# Reading a nanobody's interface with TnpV, mutation by mutation

Our target, TnpV protein from Bacillota (possibly one domain of it): MSNEKEQSIFEKMGGKYINVGDYYVPDFGQFDDDEDETDNRPLGKYGMMRETYLKEYHKPLYNHLLLNGELHFHLRDVNEETQNLLDRLLPQYKARQGVTEDQKATNQLEWVGRVNNIVAQIEEIIFSDIVYV

Our starting binder, a nanobody: EVQLVESGGGLVQPGRSLTLSCAASGFIFVLYTMGWYRQAPGKQRELVAAIQTRGKKYADSVKGRFTISRDNAKNSIYLQMNSLRPEDTALYYCAAKSSITREILYWGQGTQVTVSS

The predicted pose of the binder on its target:
């Protein structure tokens, strides 16, 4: 605790804290530029889950992003990264587990169940590495 | 394995320009605030520029001369350094700061910028 109040290791390595209120707050709120406020990318399921997570468990970060006009872009960055990961891993998991399009035509219910199970496996990675971080 | 790899440093005359690059791997880039720091001989390491999702921050000594940018598709940040001065001579480090813990978690090895005359 003393290092955090006395010029923390972060501050000695070139970072700084703004000493206000009850907590030391890193200098997130002094960024000079706002970028383009328009973002046409979808928020998506994972963007919505990210927002809920930040509101519930990381409220200072949530408020910082919101007040600086960056939350909208952040949520869409997270959703896009998640979709890219899913798009990459889903075919690989299907191939490794023997889930084929022929099976969809011959036994659609079983195929759906297998694909849903694969998505659930991939979602464990998504949640631990991207959304709930 | 996390890596931050800087490039683009060199020896230049005052008034000239350089562009530094930092390629990142081994972590989810969009979740991090990225920055450039520098350390001159006999001095403490100092922040030069940082970039969050879109917002940018600069040390007073480089405002108007340096520009930080970010390309999430390439997992890279850049520092355009114009109108270089001898006092910009330093070892320049790329750094990644977690938005959650607010600590600098990863440092690059650094790239030397020398402005001589």
């Amino acid at each position: 605790m003393s290092n955090e109040k006395e010029q923390s290791i972060f501050e000695k390595m070139g970072g700084k804290y703004i000493n206000v209120g009850d907590y030391y707050v890193p200098d997130f709120g002094q960024f000079d530029d706002d970028e383009d406020e328009t973002d046409n990318r979808p928020l998506g399921k994972y963007g919505m889950m990210r927002e809920t997570y930040l509101k519930e468990y990381h409220k200072p970060l949530y408020n910082h992003l919101l007040l600086n006009g960056e939350l909208h872009f952040h949520l869409r960055d997270v959703n896009e990264e998640t979709q890219n990961l899913l798009d990459r891993l889903l075919p690989q998991y299907k191939a490794r587990q023997g889930v084929t399009e022929d099976q969809k035509a011959t036994n659609q219910l079983e195929w759906v169940g297998r694909v849903n199970n694969i998505v659930a496996q991939i979602e464990e990675i998504i949640f631990s590495d991207i959304v709930y971080v | 394995e996390v890596q931050l790899v800087e490039s683009g440093g060199g020896l230049v005359q005052p008034g000239r320009s350089l562009t530094l690059s930092c390629a990142a791997s081994g972590f989810i880039f969009v979740l991090y605030t990225m920055g450039w720091y520098r350390q001159a001989p006999g001095k403490q390491r100092e922040l030069v520029a940082a970039i969050q999702t879109r917002g940018k921050k600069y040390a007073d000594s480089v405002k108007g001369r340096f520009t930080i940018s970010r390309d999430n598709a390439k997992n890279s940040i850049y520092l355009q350094m114009n109108s270089l001065r001898p006092e910009d001579t330093a070892l320049y480090y790329c750094a990644a700061k977690s938005s959650i813990t607010r600590e600098i978690l990863y440092w690059g090895q650094g790239t030397q910028v020398t402005v001589s005359s």

The site combines target helices bearing L61, H64, E70, F73, D77 and I130 with a loop where aromatic F28 and F31 precede an acidic stretch. All three nanobody binding loops, CDR1 to CDR3, make contact. Numbering is sequential along each chain, and mutations always belong to the binder. Every structure and outcome here is computed, not measured.

## Design 1

Does K97E, in CDR3, impair binding to the target?

Result: No, it improves predicted binding. Lysine rests against target F28; in a shifted pose, glutamate meets target S8 and I9 and hydrogen-bonds to the I9 backbone. A hydrogen-bond acceptor may suit this spot better than lysine's amine. We carry K97E forward.

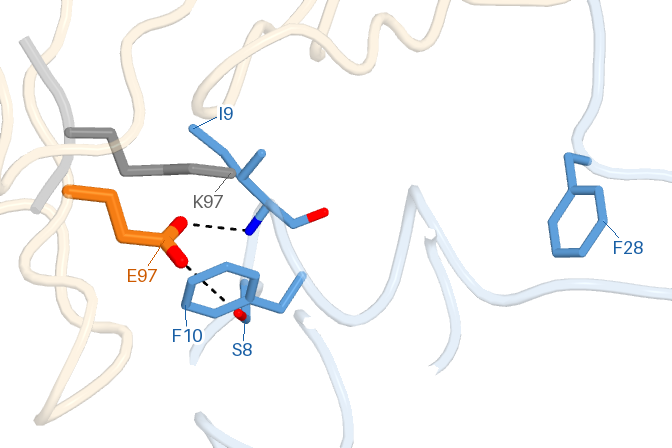
K97E, with the old side chain gray, the new one orange, and target S8, I9 and F28 blue. Only one of the repeated predictions is pictured each time, with dashes for its possible hydrogen bonds; the discussion ignores those that don't recur across predictions.

## Design 2

Does L31N retain, exceed or fall short of the binding of the best design so far?

Result: It is predicted to fall far short. This CDR1 leucine touches target V133, whereas the asparagine variant cannot be placed reliably. A polar amide probably substitutes poorly in a hydrophobic contact.

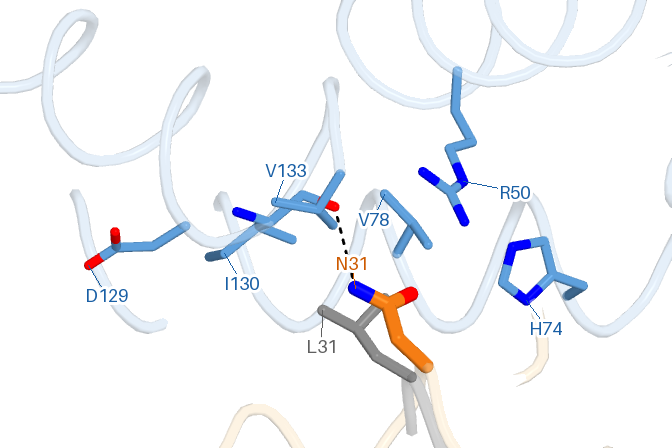
L31N near target V78, I130 and V133.

## Design 3

Does R54L, in CDR2, reduce affinity?

Result: Yes, predicted affinity drops sharply. Arginine forms a salt bridge with target E37, lies against F73 and hydrogen-bonds through its backbone to E70. Leucine yields no dependable pose, suggesting that hydrophobicity alone is insufficient here.

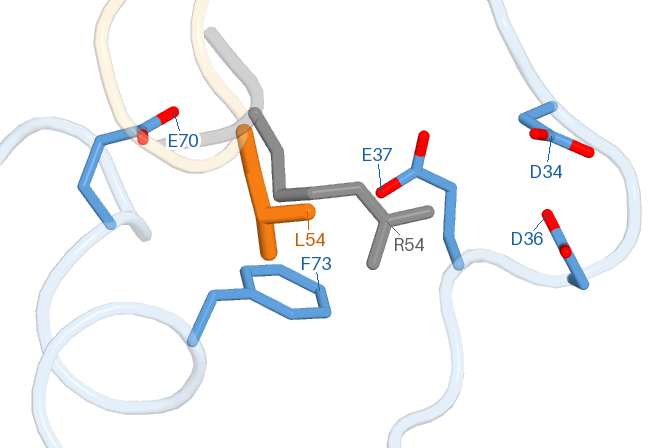
R54L, laid onto the earlier pose, with target E37, E70 and F73.

## Design 4

Does R102N, in CDR3, impair binding?

Result: No, predicted binding is essentially intact. Arginine only grazes target S8, F10 and H64, so there may be little to lose. Asparagine hydrogen-bonds to target Y17, while binder R54 loses its bridge to target E37. We keep R102.

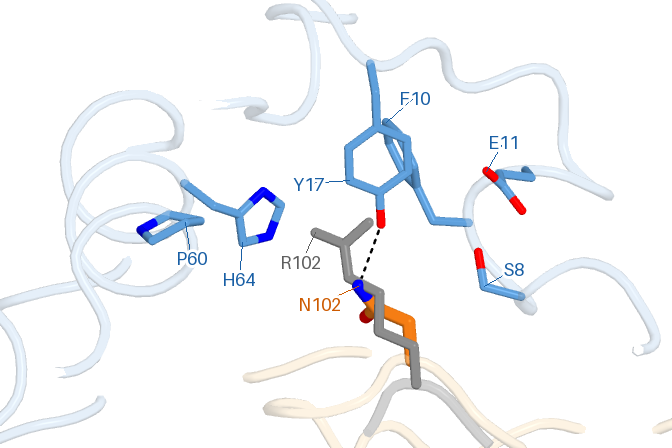
R102N with target S8, F10, Y17 and H64.

## Design 5

Does R102Y match, beat or trail the best design so far?

Result: It roughly matches it in predicted binding. Tyrosine trades arginine's glancing contacts for packing against target P26, and binder R54 again loses its salt bridge. Position 102 appears tolerant, but with no clear gain, arginine stays.

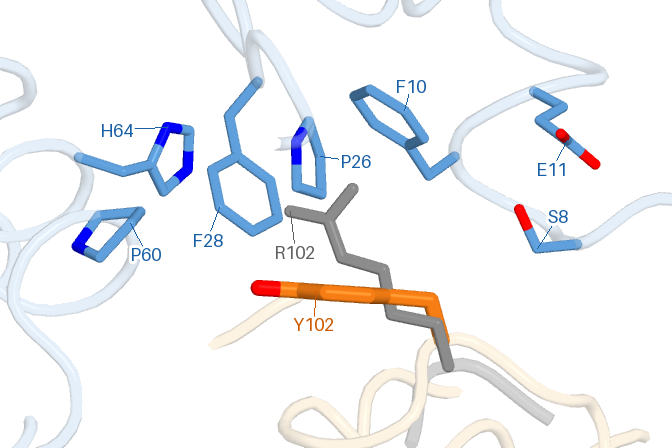
R102Y near target F10, P26 and H64.

## Design 6

Does K57V, in CDR2, reduce affinity?

Result: Yes, modelled affinity falls. Lysine contacts target M13, whereas valine contacts target F28. Binder R102 gains a salt bridge with target E11, but binder S99 leaves target L61. The new contacts apparently fail to repay those lost.

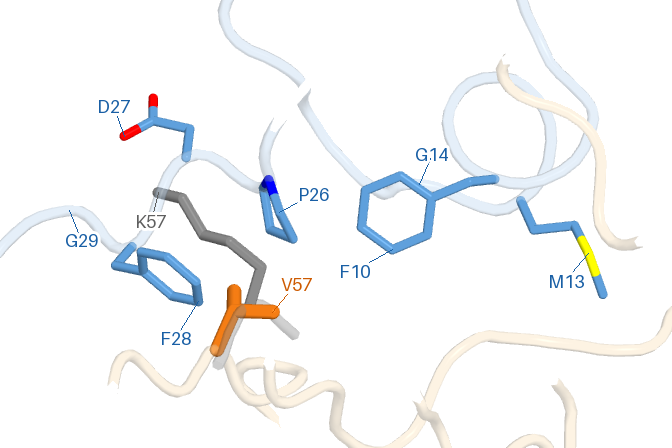
K57V beside target M13 and F28.

## Design 7

Does R54T impair binding?

Result: Yes, predicted binding is severely impaired. Arginine's contacts with target E37, E70 and F73 give way to an uncertain pose. Since designs 4 and 5 lose the E37 bridge harmlessly, arginine's reach or general positive charge may matter more than that particular pairing.

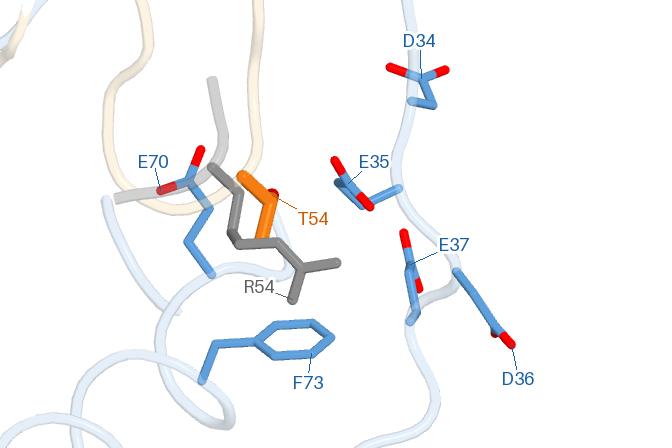
R54T near target E37, E70 and F73.

## Design 8

Does L31G retain, exceed or fall short of the binding of the best design so far?

Result: It falls far short in the prediction. Glycine removes the side chain that meets target V133, and no convincing pose remains. As with asparagine, losing hydrophobic bulk is a likely cause.

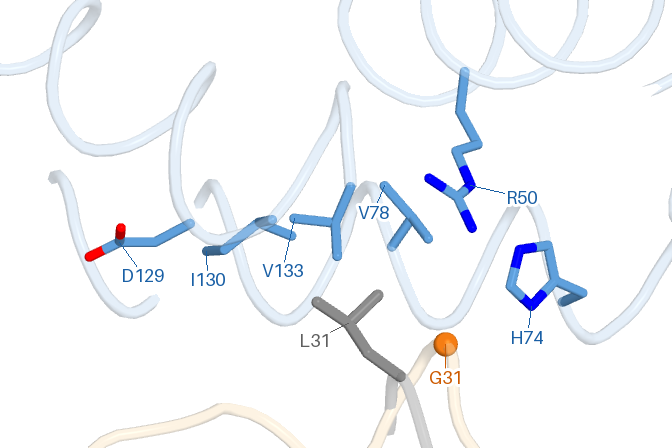
L31G with target V78, I130 and V133.

## Design 9

Does T101V, in CDR3, reduce affinity?

Result: Yes, it reduces computed affinity. Threonine has no consistent target contact, yet replacing its hydroxyl with a methyl leaves the binder's placement uncertain. The contacts do not explain this.

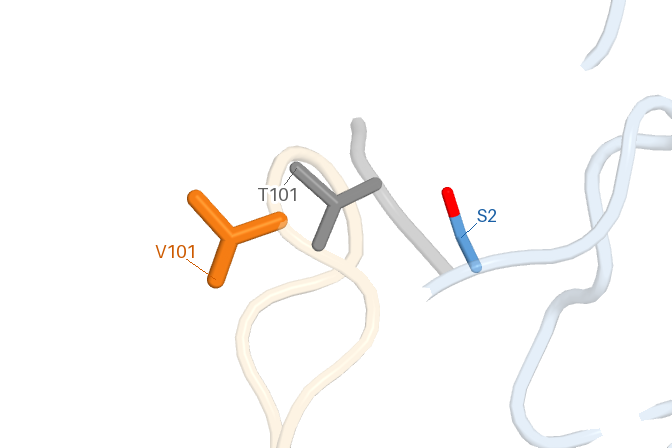
T101V with target S2.

## Design 10

Does G55R, in CDR2, impair binding?

Result: No, predicted binding improves. Arginine keeps glycine's backbone hydrogen bond to target E70 and adds packing against target F31, D33 and E70, a D33 salt bridge and a hydrogen bond to the N68 backbone. The backbones of binder K56 and Y58 also gain bonds to target D33 and D32, respectively. A long, positive side chain plausibly suits these acidic surroundings. We carry G55R forward alongside K97E.

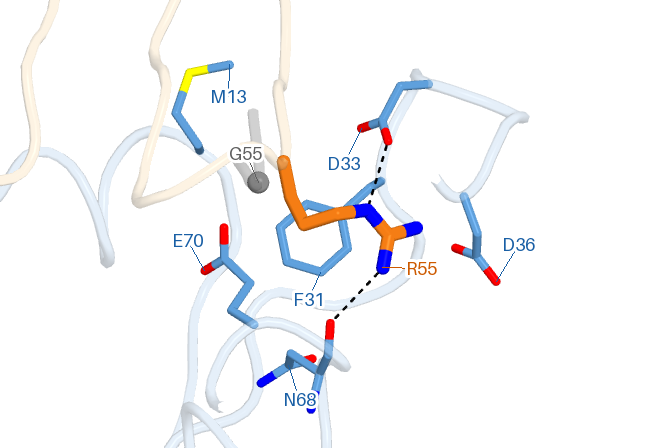
G55R among target F31, D33, N68 and E70.

## Design 11

Does Q52R+E97R+I100D match, beat or trail the best design so far?

Result: Its predicted binding trails far behind. Beforehand, binder Q52 hydrogen-bonds to target H64, binder E97 bonds to the target I9 backbone, and binder I100 touches target H58. Afterward, no reliable pose emerges. All three mutations alter charge, and we cannot assign the blame.

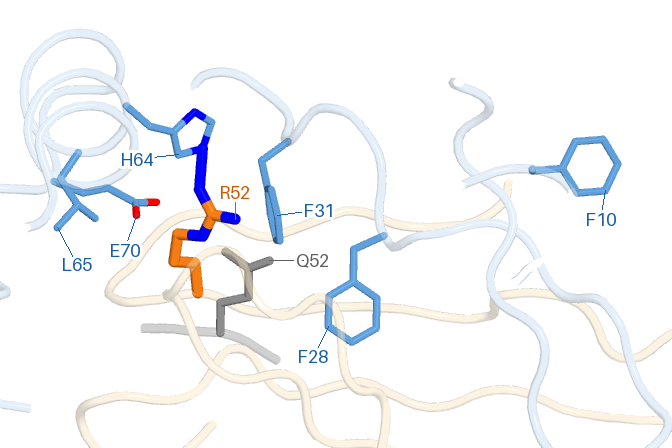
Q52R near target F28, H64 and E70.

## Design 12

Does K57N+E97K+R102S reduce affinity?

Result: Yes, expected affinity falls. The pose shifts: position 57 leaves target M13 and lies along F28 to F31, position 97 trades target S8 and I9 for F28, and position 102 leaves target F10, merely brushing Y17 and P26. Reversing K97E may contribute, given design 1, but is not isolated here.

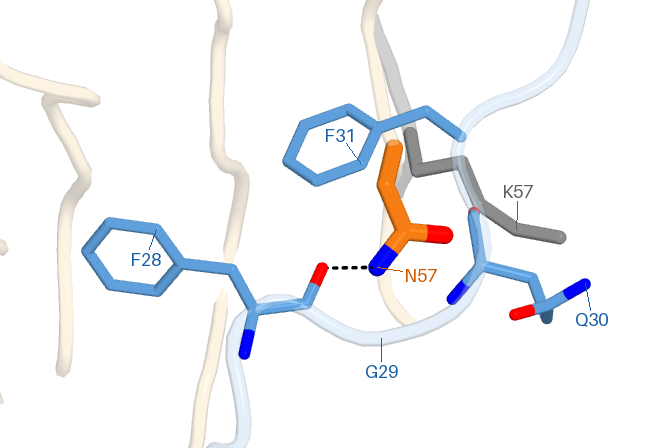
K57N, with the old binder laid onto the new pose, beside target F28, G29, Q30 and F31.

## Design 13

Does T53D+R54G+E97K impair binding?

Result: Yes, modelled binding suffers greatly. Binder T53 normally nestles against target E70, F73 and H74, R54 bridges to target E37 and D77, and E97 bonds to target I9. The variant has no trustworthy pose. Making CDR2 more negative beside target acids may hurt, though E97K confounds that reading.

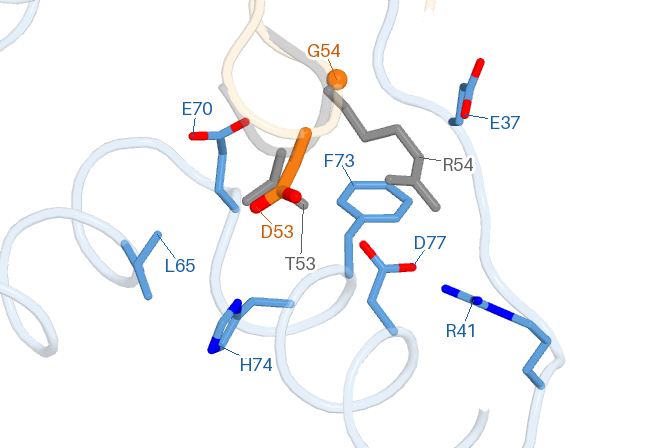
T53D+R54G, laid onto the earlier pose, with target E37, E70, F73, H74 and D77.

## Design 14

Does I28L, in CDR1, retain, exceed or fall short of the binding of the best design so far?

Result: It is predicted to fall far short. Leucine keeps isoleucine's contact with target I130 and adds D129, but the pose shifts. Those contacts do not explain the loss; where the side chain branches might matter for loop shape.

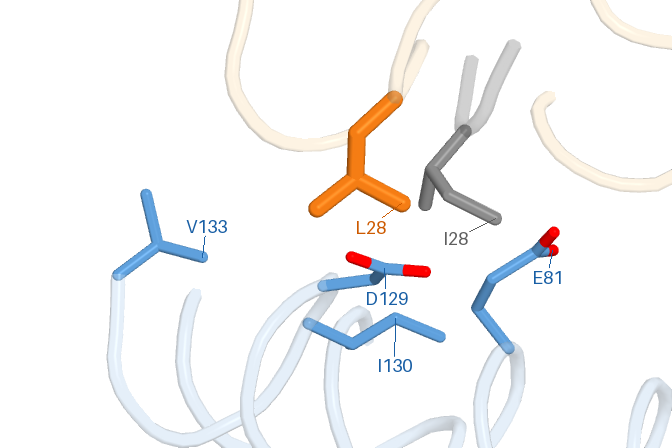
I28L beside target D129 and I130.

## Design 15

Does Q52Y, in CDR2, reduce affinity?

Result: Yes, it lowers predicted affinity. Glutamine touches target F28 and E70 and hydrogen-bonds to H64; tyrosine lacks that bond and meets target V25, P26 and F28. The pose shifts, costing binder T53 its bond to target E70 and contact with F73. The ring may be too bulky.

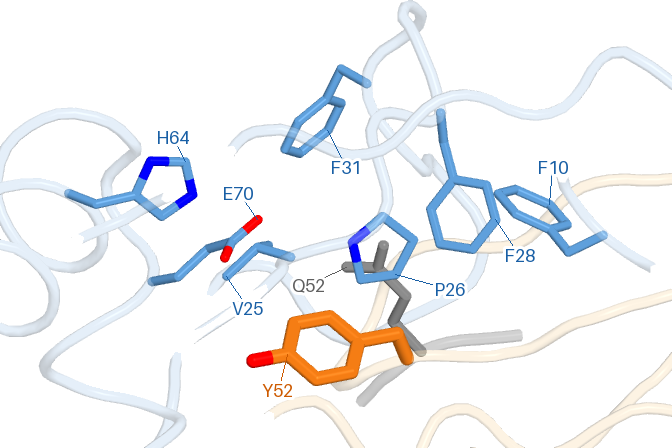
Q52Y with target V25, P26, F28 and H64.

## Design 16

Does I28T+T33W+K57N impair binding?

Result: No, it improves computed binding. Binder T28 keeps the contact with target I130 and adds a hydrogen bond to the D129 backbone. In CDR1, T33 scarcely reaches target I9, whereas W33 lies against target P26, F28, L61 and H64. Binder N57 retains target F28 but gives up M13 and Q30, while binder K56 and Y58 lose backbone bonds to the acidic loop.

Tryptophan covering a largely hydrophobic patch is an appealing explanation, but no design tests it alone. We carry all three forward.

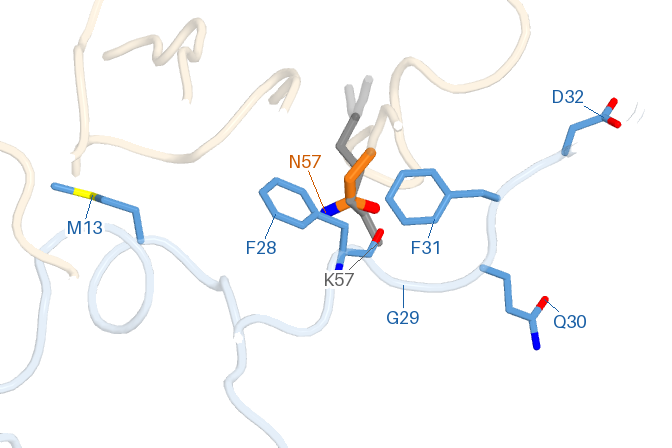
K57N near target M13, F28 and Q30.

## Design 17

Does Q52W match, beat or trail the best design so far?

Result: It trails badly in predicted binding. Tryptophan exchanges glutamine's contact with target F28 and bond to H64 for packing against V25, P26 and L65. Binder V30, L31 and W33 lose target D77, I130 and L61, respectively. As with tyrosine, a large ring seems to unsettle other contacts.

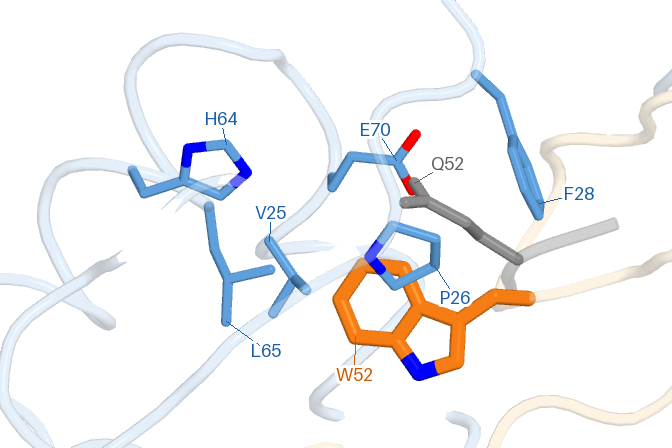
Q52W among target V25, P26, H64 and L65.

## What does this target want?

The best design overall, from design 16, is I28T+T33W+G55R+K57N+K97E: EVQLVESGGGLVQPGRSLTLSCAASGFTFVLYWMGWYRQAPGKQRELVAAIQTRRKNYADSVKGRFTISRDNAKNSIYLQMNSLRPEDTALYYCAAESSITREILYWGQGTQVTVSS

Its modelled interface is confident, and its predicted binding is far better than the start's.

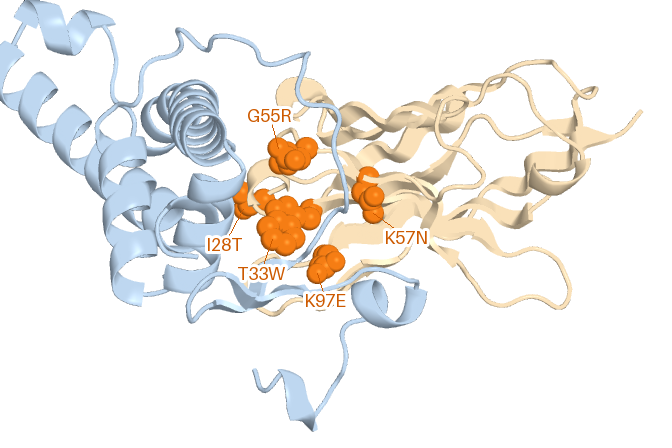
The final complex, with the target pale blue, the binder pale orange and side chains differing from the start as orange spheres.

In CDR1, the predictions favor hydrophobic L31 against target I130 and V133. They also favor T28 and aromatic W33 together with CDR2's N57, though only as a group.

In CDR2, they favor slender, polar Q52 bonding to target H64, T53 against target F73 and H74, and arginines at 54 and 55 around target E70. In CDR3, they prefer glutamate to lysine at 97, which ends up bonding to target Y17, while position 102 tolerates variety.

They disfavor small or polar replacements for binder L31, shorter neutral residues at 54, aromatic rings at 52 and valine at 57. Even conservative mutations, such as I28L and T101V, can cost predicted binding.